Q: The target is a SnoaL-like protein from Flavobacteriaceae.

Target sequence: MKTNLQDLGKAYLSYLELNETQKIIDLFTEDGIVNSPIYGIMPASEFFNTLSTDTSNSKLKLLGIFVDPNATRIVLYFNYEWTLANQDKVKFDVVDVMTFDAENKIVSLHIIYDTVKSKGAVDKLKQQS

Starting minibinder: QSLEERVRASGGRLSPEDQEASVKQVEAMMRWAKATSPTEQEALDELLELAREFFAGLSLEQIYDLIAEAFERNPKPYWQRVRELFLERRARQ

The two are predicted to dock like this:
């Protein structure tokens, strides 16, 4: 009750920008799940370790946070400048729907963005590996 | 090589490694479906849609076998209730 969900969302974005991968994972329940446009559906630990491996830099600009009055969930709206491990750079707006349990741990994260630019960049990175 | 390509090359069979990875993927889909669906019926619907899309190169029966295995690995009451719905639907198809 003393920690509001907006602060948790801001912490998540800060950890993402700072590549604090374990701190991000610790925000989730043990069974926490991520649905990502590029990487698909996977456990949170697997997703963020994969993202960390594929990322050399993240620059985020928060555009808005919206709290659902009828559920324990928030929506994060932000611009993401993603520099991949091969130094290719893509930039796009992201909507994250983040749902919490009663102990304020993230149960699910639905990542939503247009993959027009990022799909090709990720495919190129995987071919170089 | 994609899963579809490996299955085709092996005469329609999943390797032990692909079997294990596929069941784990179904378990992830199950957790997603539960987290995003208000009812067990809707969770089953979502699970089946996700599995058909993800495993498009497998036969329907192979997909159902993977789902059945994932339910066997998850004995909690919620999943056993969803499993009963799954078995009813499978019997009709």
């Amino acid at each position: 009750m003393k920690t509001n969900l907006q602060d948790l969302g801001k912490a998540y974005l800060s950890y993402l920008e700072l590549n604090e991968t374990q701190k991000i994972i610790d925000l989730f329940t043990e069974d926490g799940i991520v649905n990502s446009p590029i990487y698909g559906i996977m456990p949170a630990s697997e997703f963020f370790n994969t993202l960390s491996t594929d990322t050399s830099n993240s620059k985020l600009k928060l555009l808005g946070i919206f709290v659902d009055p009828n559920a324990t969930r928030i929506v994060l709206y932000f611009n993401y400048e993603w520099t991949l491990a091969n130094q290719d750079k893509v930039k796009f707006d992201v909507v994250d729907v983040m749902t919490f349990d009663a102990e304020n741990k993230i149960v699910s994260l639905h990542i939503i963005y247009d993959t027009v630019k990022s799909k090709g960049a990720v495919d190129k990175l995987k071919q170089q590996s | 090589q994609s899963l579809e390509e490996r299955v085709r090359a092996s005469g329609g069979r999943l390797s032990p490694e692909d079997q294990e990875a596929s069941v784990k993927q179904v378990e992830a889909m199950m957790r997603w479906a539960k987290a995003t669906s208000p009812t067990e019926q809707e969770a089953l619907d979502e699970l089946l849609e996700l599995a058909r899309e993800f495993f498009a190169g497998l036969s329907l029966e192979q997909i159902y076998d993977l789902i059945a295995e994932a339910f066997e690995r998850n004995p909690k009451p919620y999943w056993q209730r969803v499993r009963e719905l799954f078995l009813e639907r499978r019997a009709r198809q």

A: All structures and changes in binding described here are predictions, not measurements.

Q: What happens with Q25I and R31W together? In the binder's second helix, Q25 hydrogen-bonds to the backbone of target I41, and R31 rests against target D31 and I33.

A: Computed binding drops sharply, and the binder has no reliable placement on the target. Isoleucine cannot form a side-chain hydrogen bond and tryptophan is bulky, so either mutation could be responsible. The starting design remains the current lead.

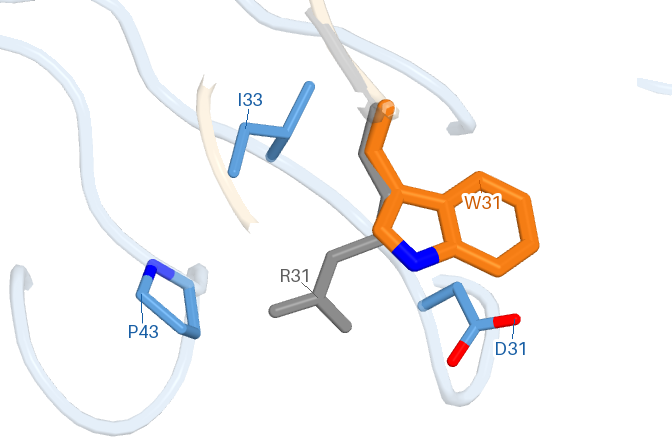
R31W overlaid on the earlier pose near target D31, I33 and P43, with the old side chain gray, the new one orange and target residues blue. Each close-up shows one of several predicted models, with close polar atoms joined by dashes; only those that persist from model to model count as bonds in the text.

Q: And Q25I with R31Y, altering the same contacts?

A: This also ranks far lower, again without a dependable pose. Both designs share Q25I, which casts suspicion on it, but both also put a ring at position 31.

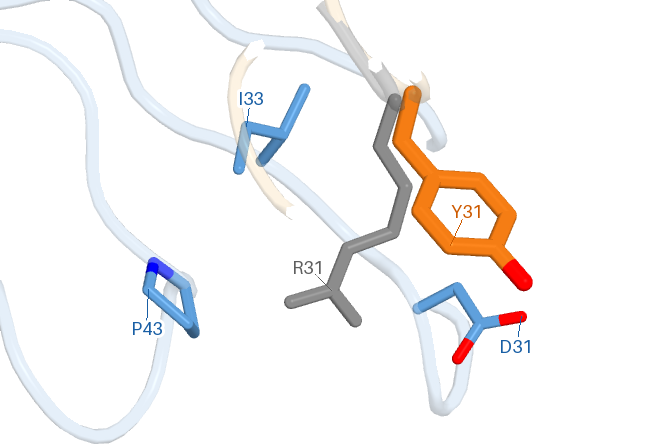
R31Y overlaid on the earlier pose, beside target D31, I33 and P43.

Q: Binder A28, also in helix 2, touches target I41. What about A28L with R31E?

A: Predicted affinity is lower. L28 reaches target I41 and P43, but E31 only grazes I33, and binder Q25 loses its hydrogen bond. An acid near the target's D31 may be unfavorable, though the two mutations cannot be separated here.

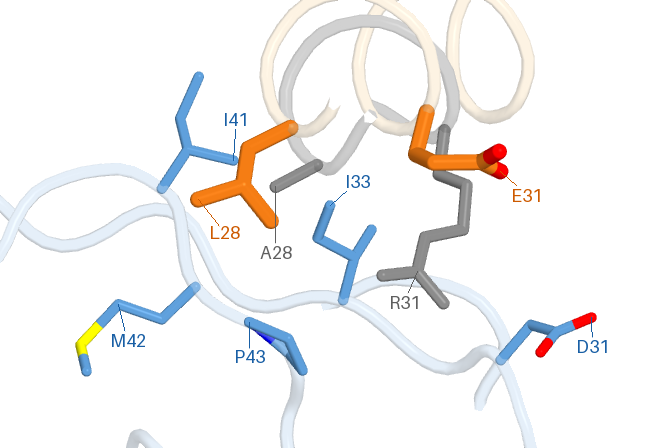
A28L and R31E, with target D31, I33, I41, M42 and P43.

Q: What does A28Y do on its own, replacing that small contact with target I41?

A: It comes out ahead and becomes the current lead. The tyrosine lies across target I41, M42 and P43 and hydrogen-bonds to E46. The gain probably comes from covering a nonpolar patch while giving a nearby acid a partner.

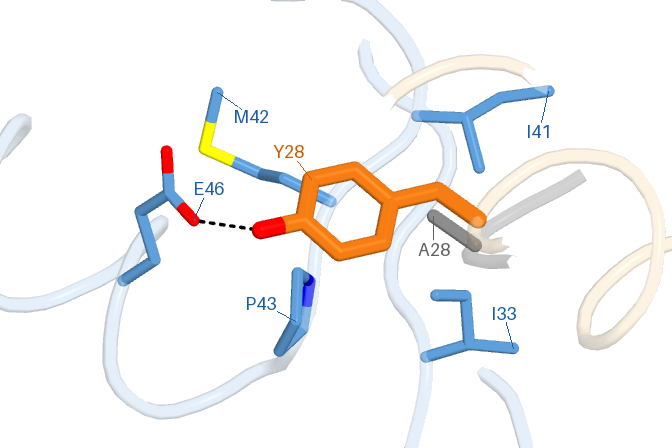
A28Y among target I33, I41, M42, P43 and E46.

Q: Binder W32 spans target I33, N35, I41, S108, L109 and H110. How does W32D fare?

A: Computed binding falls a long way. The aspartate touches target I33 and hydrogen-bonds to S108. Binder Y28 picks up I33 but loses its bond to E46, while binder A35 meets target V107. A short, charged side chain probably cannot replace a broad ring covering so much strand surface.

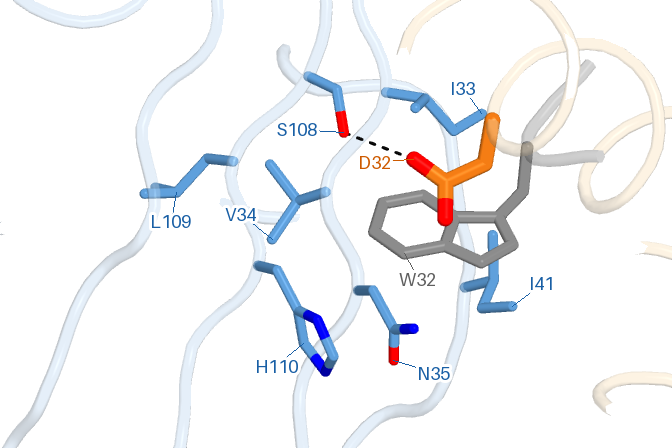
W32D facing target I33, V34, N35, I41, S108, L109 and H110.

Q: What about Q25V alone, at the residue bonded to the backbone of target I41?

A: It ranks much lower, with no trustworthy pose. This time position 25 is isolated. Glutamine's amide can pair with an exposed backbone group and valine's side chain cannot, so that bond may help locate the helix.

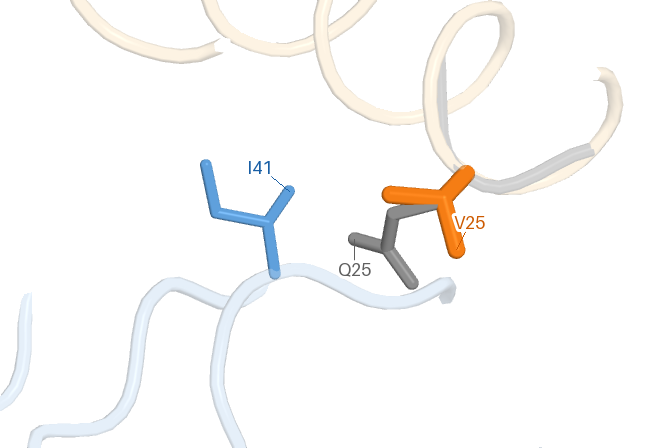
Q25V overlaid on the earlier pose, next to target I41.

Q: Binder Y28 covers target I41, M42 and P43 and bonds to E46. What does Y28N give?

A: Predicted affinity is about the same, and the current lead keeps tyrosine. N28 touches target I41 and P43 and hydrogen-bonds to the I41 backbone, while binder R31 loses contact with target D31. The new bond may offset what is lost, suggesting that a ring is not essential.

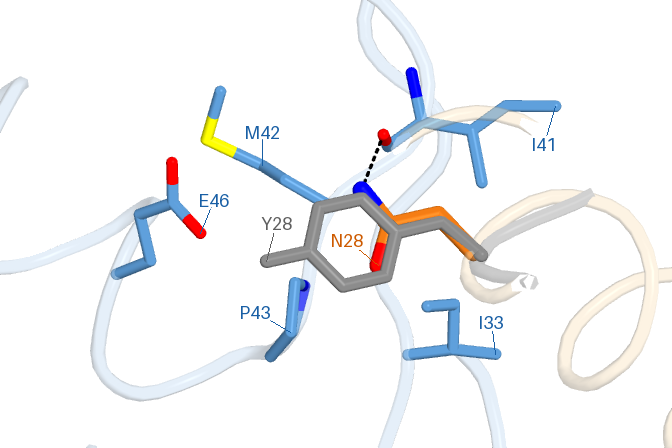
Y28N with target I33, I41, M42, P43 and E46.

Q: And Y28R, in place of the tyrosine bonded to target E46?

A: That design comes out far behind. Arginine forms a salt bridge with target E46 and touches I41 and P43, but the M42 contact and binder Q25's hydrogen bond disappear. The charge pair apparently does not repay those losses.

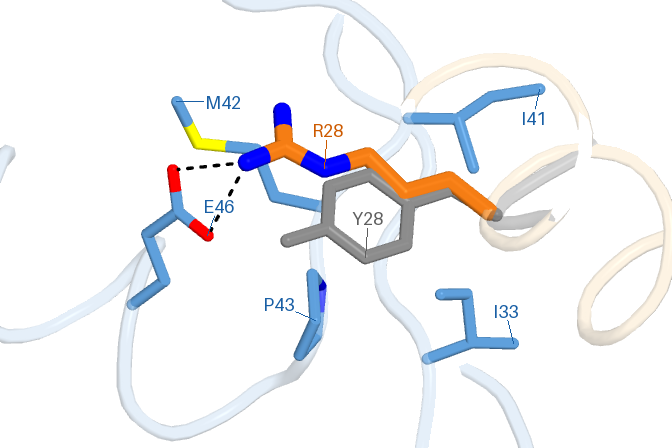
Y28R near target I41, M42, P43 and E46.

Q: How does Y28L compare with tyrosine on the target's I41 to P43 stretch?

A: Computed binding goes down. Leucine keeps only target P43. Binder Q25 loses its hydrogen bond, R31 leaves target D31, and W32 leaves target S108. Leucine may seat the whole helix less well, and Q25's bond also vanished in the earlier design containing L28.

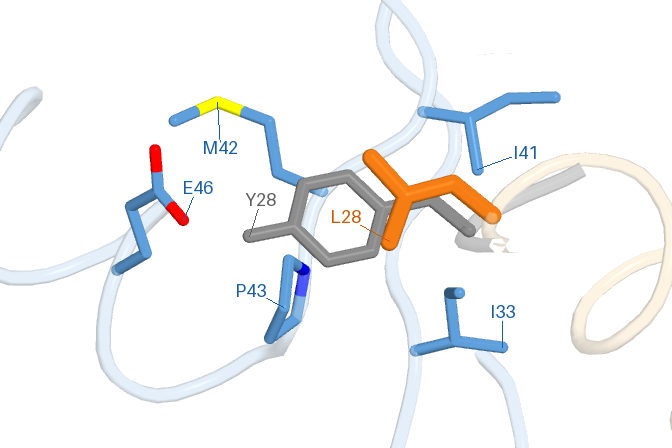
Y28L beside target I41, M42, P43 and E46.

Q: What if Y28V replaces that same ring and its bond to target E46?

A: Predicted affinity is much lower. Valine touches target I33, I41, M42 and P43, but makes no hydrogen bond. Touching the patch does not seem sufficient, and valine's weak preference for helices may add to the cost.

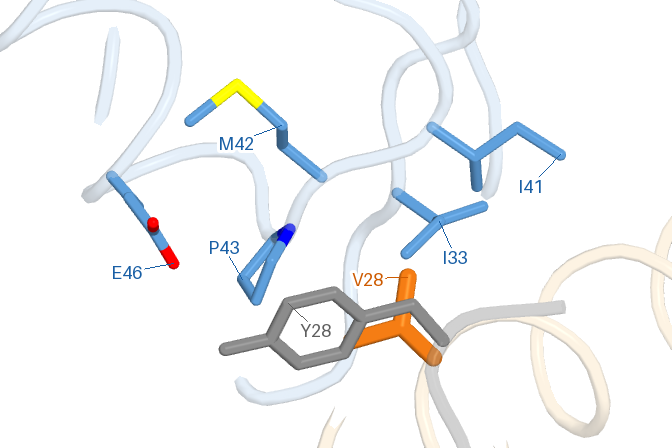
Y28V with target I33, I41, M42, P43 and E46.

Q: In the current lead, binder R31 contacts target D31, I33 and P43 and hydrogen-bonds to the D31 backbone. What does R31L do?

A: It ranks higher, so the current lead now carries A28Y and R31L. Leucine keeps only the packing against target D31 and I33. Those contacts alone do not explain the gain, but a compact, nonpolar side chain may sit against I33 at less cost than a flexible, charged one.

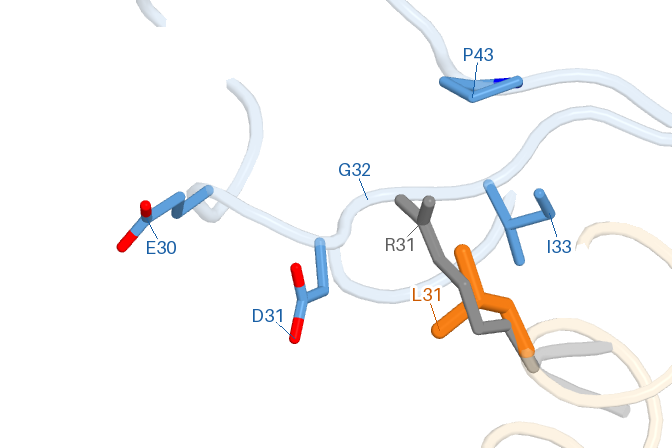
R31L by target E30, D31, G32, I33 and P43.

Q: What about Y28H with L50K? Binder Y28 lies along target I41, M42, P43 and E46, and L50, in helix 3, touches target I41.

A: The pair comes out behind. H28 contacts target I41, M42 and P43 and bonds to the I41 backbone instead of E46. K50 still touches I41, while binder W32 loses contacts it had with target V34 and L109. Either the smaller ring or a charge beside nonpolar I41 could be the cause.

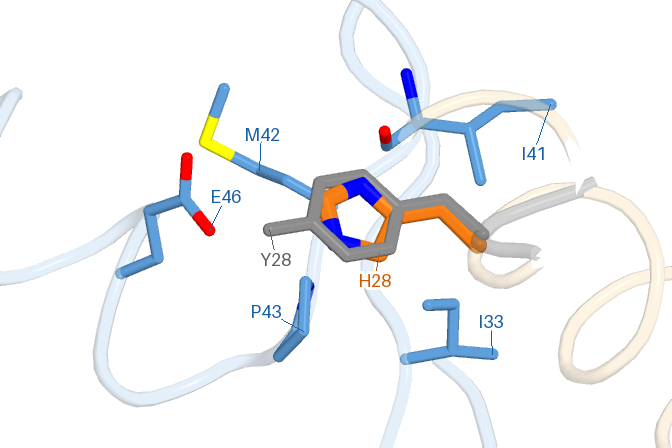
Y28H near target I41, M42, P43 and E46.

Q: Binder S22 in helix 2 and W79 in helix 5 make no lasting contact with the target. What happens with S22A and W79F?

A: Computed binding goes up, and both join the current lead. Neither new residue contacts the target steadily, but binder K76, in a loop, gains a salt bridge with target D31. The effect is probably indirect, perhaps through a steadier helix or a repositioned loop, and neither mutation can be credited alone.

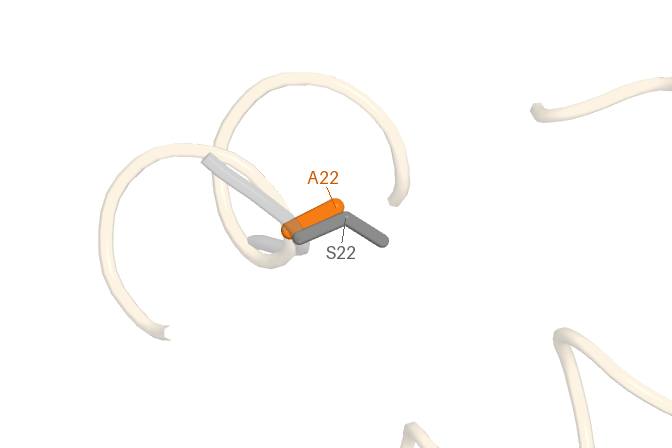
S22A, with no target residue close enough to be drawn.

Q: Binder A35, in helix 2, just brushes target I33, V107 and S108. How does A35F do?

A: It ranks far lower. The ring presses against target D31 and V107, while binder Y28 loses its packing on target E46 and W32 loses target V34. There is probably too little room, so the added bulk disturbs neighboring contacts.

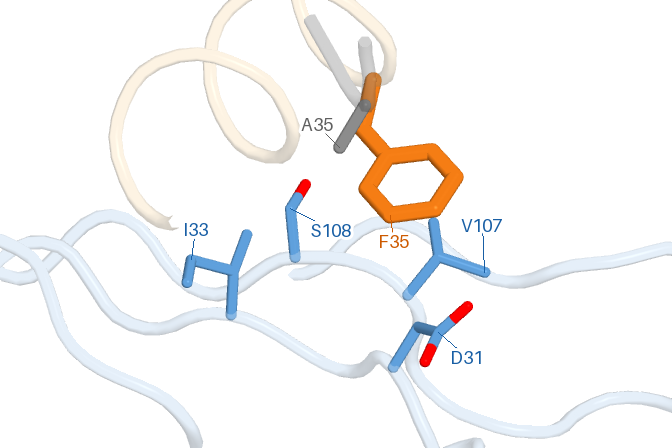
A35F facing target D31, I33, V107 and S108.

Q: What does Q25F do where glutamine bonds to the backbone of target I41?

A: Predicted affinity falls steeply, and no convincing pose emerges. Every design with a nonpolar residue at position 25 behaves this way, whatever its size, which points to the missing hydrogen bond.

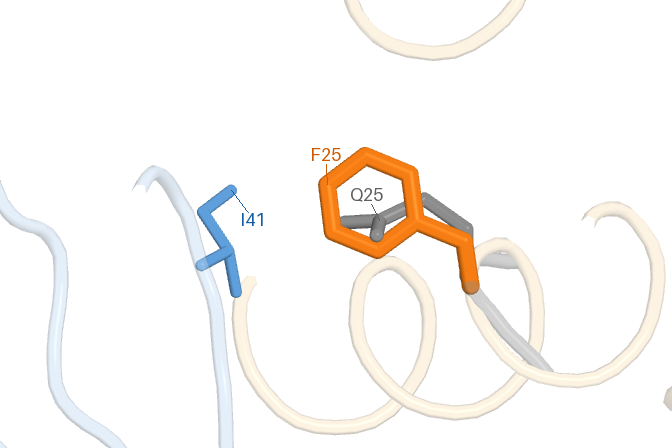
Q25F overlaid on the earlier pose, beside target I41.

Q: And Y28L with W32I? Binder Y28 covers target I41 to P43 and E46, while W32 covers I33 to N35, I41 and S108 to H110.

A: This comes out far behind, with the binder's placement uncertain. Removing both rings probably strips away too much interface. Y28L already ranks lower by itself in an earlier background, so the share due to W32I is unknown.

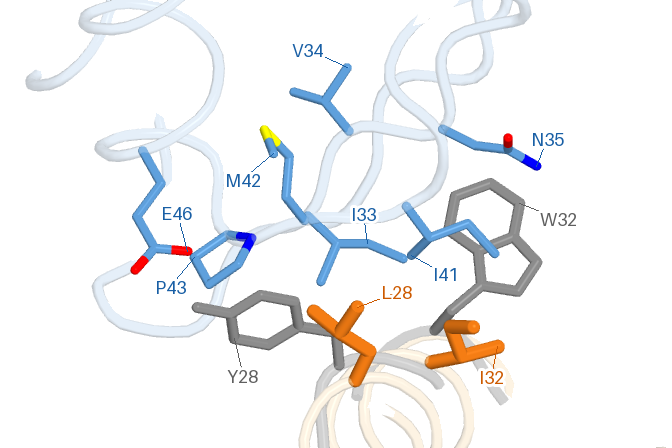
W32I and Y28L, with target I33, V34, N35, I41, M42, P43 and E46.

Q: What about Y28V with K76N, changing the binder residues that bond to target E46 and D31, respectively?

A: Computed binding is greatly reduced. V28 keeps target I41, M42 and P43 but not E46, N76 has no stable contact, and binder W32 loses target V34. Y28V alone causes a large drop in the earlier design, so this says little about the value of K76's salt bridge.

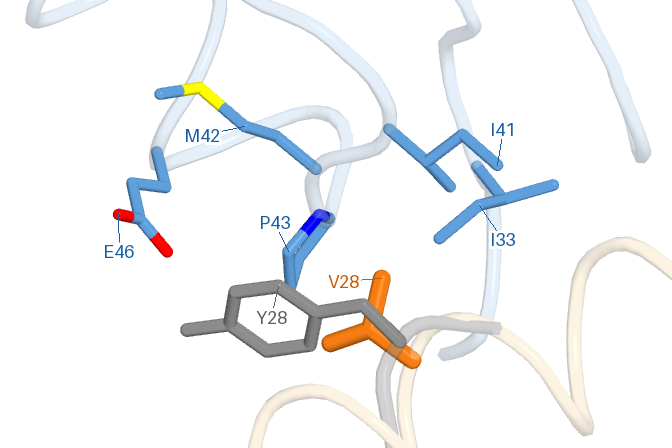
Y28V beside target I41, M42, P43 and E46.

Q: How does Y28F fare, removing just the hydroxyl from the residue bonded to target E46?

A: It ranks much lower. Phenylalanine still covers target I41, M42 and P43, but E46 is lost, as is binder W32's contact with target V34. Together with asparagine's result, this suggests that a hydrogen bond matters more here than a ring. It is no guarantee, since the arginine and histidine designs also form polar contacts yet fall behind.

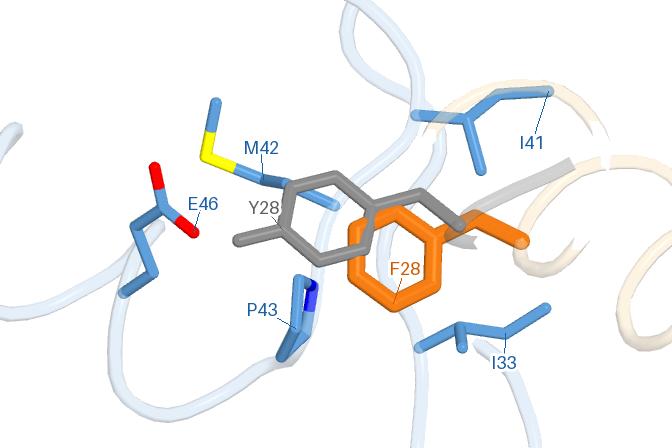
Y28F with target I33, I41, M42, P43 and E46.

Q: Which design is best overall?

A: The current lead, carrying S22A, A28Y, R31L and W79F. Its predicted affinity is far higher than the starting design's, and its interface is modelled with confidence.

Final sequence: QSLEERVRASGGRLSPEDQEAAVKQVEYMMLWAKATSPTEQEALDELLELAREFFAGLSLEQIYDLIAEAFERNPKPYFQRVRELFLERRARQ

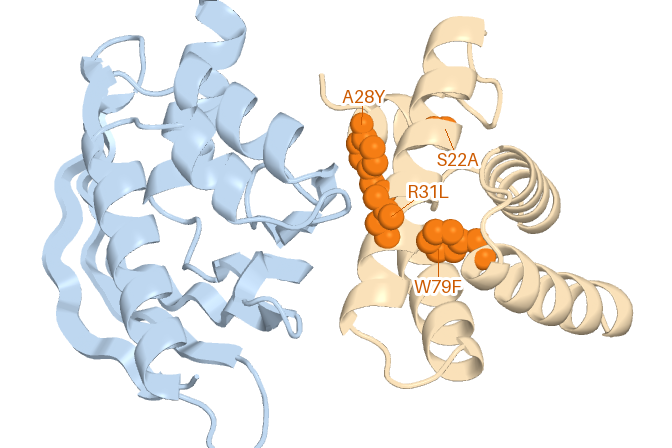
The final complex, with the target pale blue, the binder pale orange and side chains that differ from the start as orange spheres.

Q: What does this target want from a binder?

A: The predictions favor a helix laid over the target's strands around I33 and I41, held by both packing and hydrogen bonds. On the binder, they favor glutamine at 25 to pair with the target's I41 backbone, and tryptophan at 32 to cover target I33 to N35, I41 and S108 to H110. Position 28 suits tyrosine, which covers target I41 to P43 and bonds to E46, with asparagine about equal where it is compared. Leucine is favored over arginine at 31, and alanine over phenylalanine at 35.

Binder L50 against target I41 and K76 paired with target D31 complete the interface, though neither is changed in isolation. A22 and F79 are favored as a pair, probably acting indirectly.

The predictions argue against nonpolar residues at 25, against arginine, leucine, valine or phenylalanine in place of tyrosine at 28, against aspartate at 32, and against a bulky ring at 35.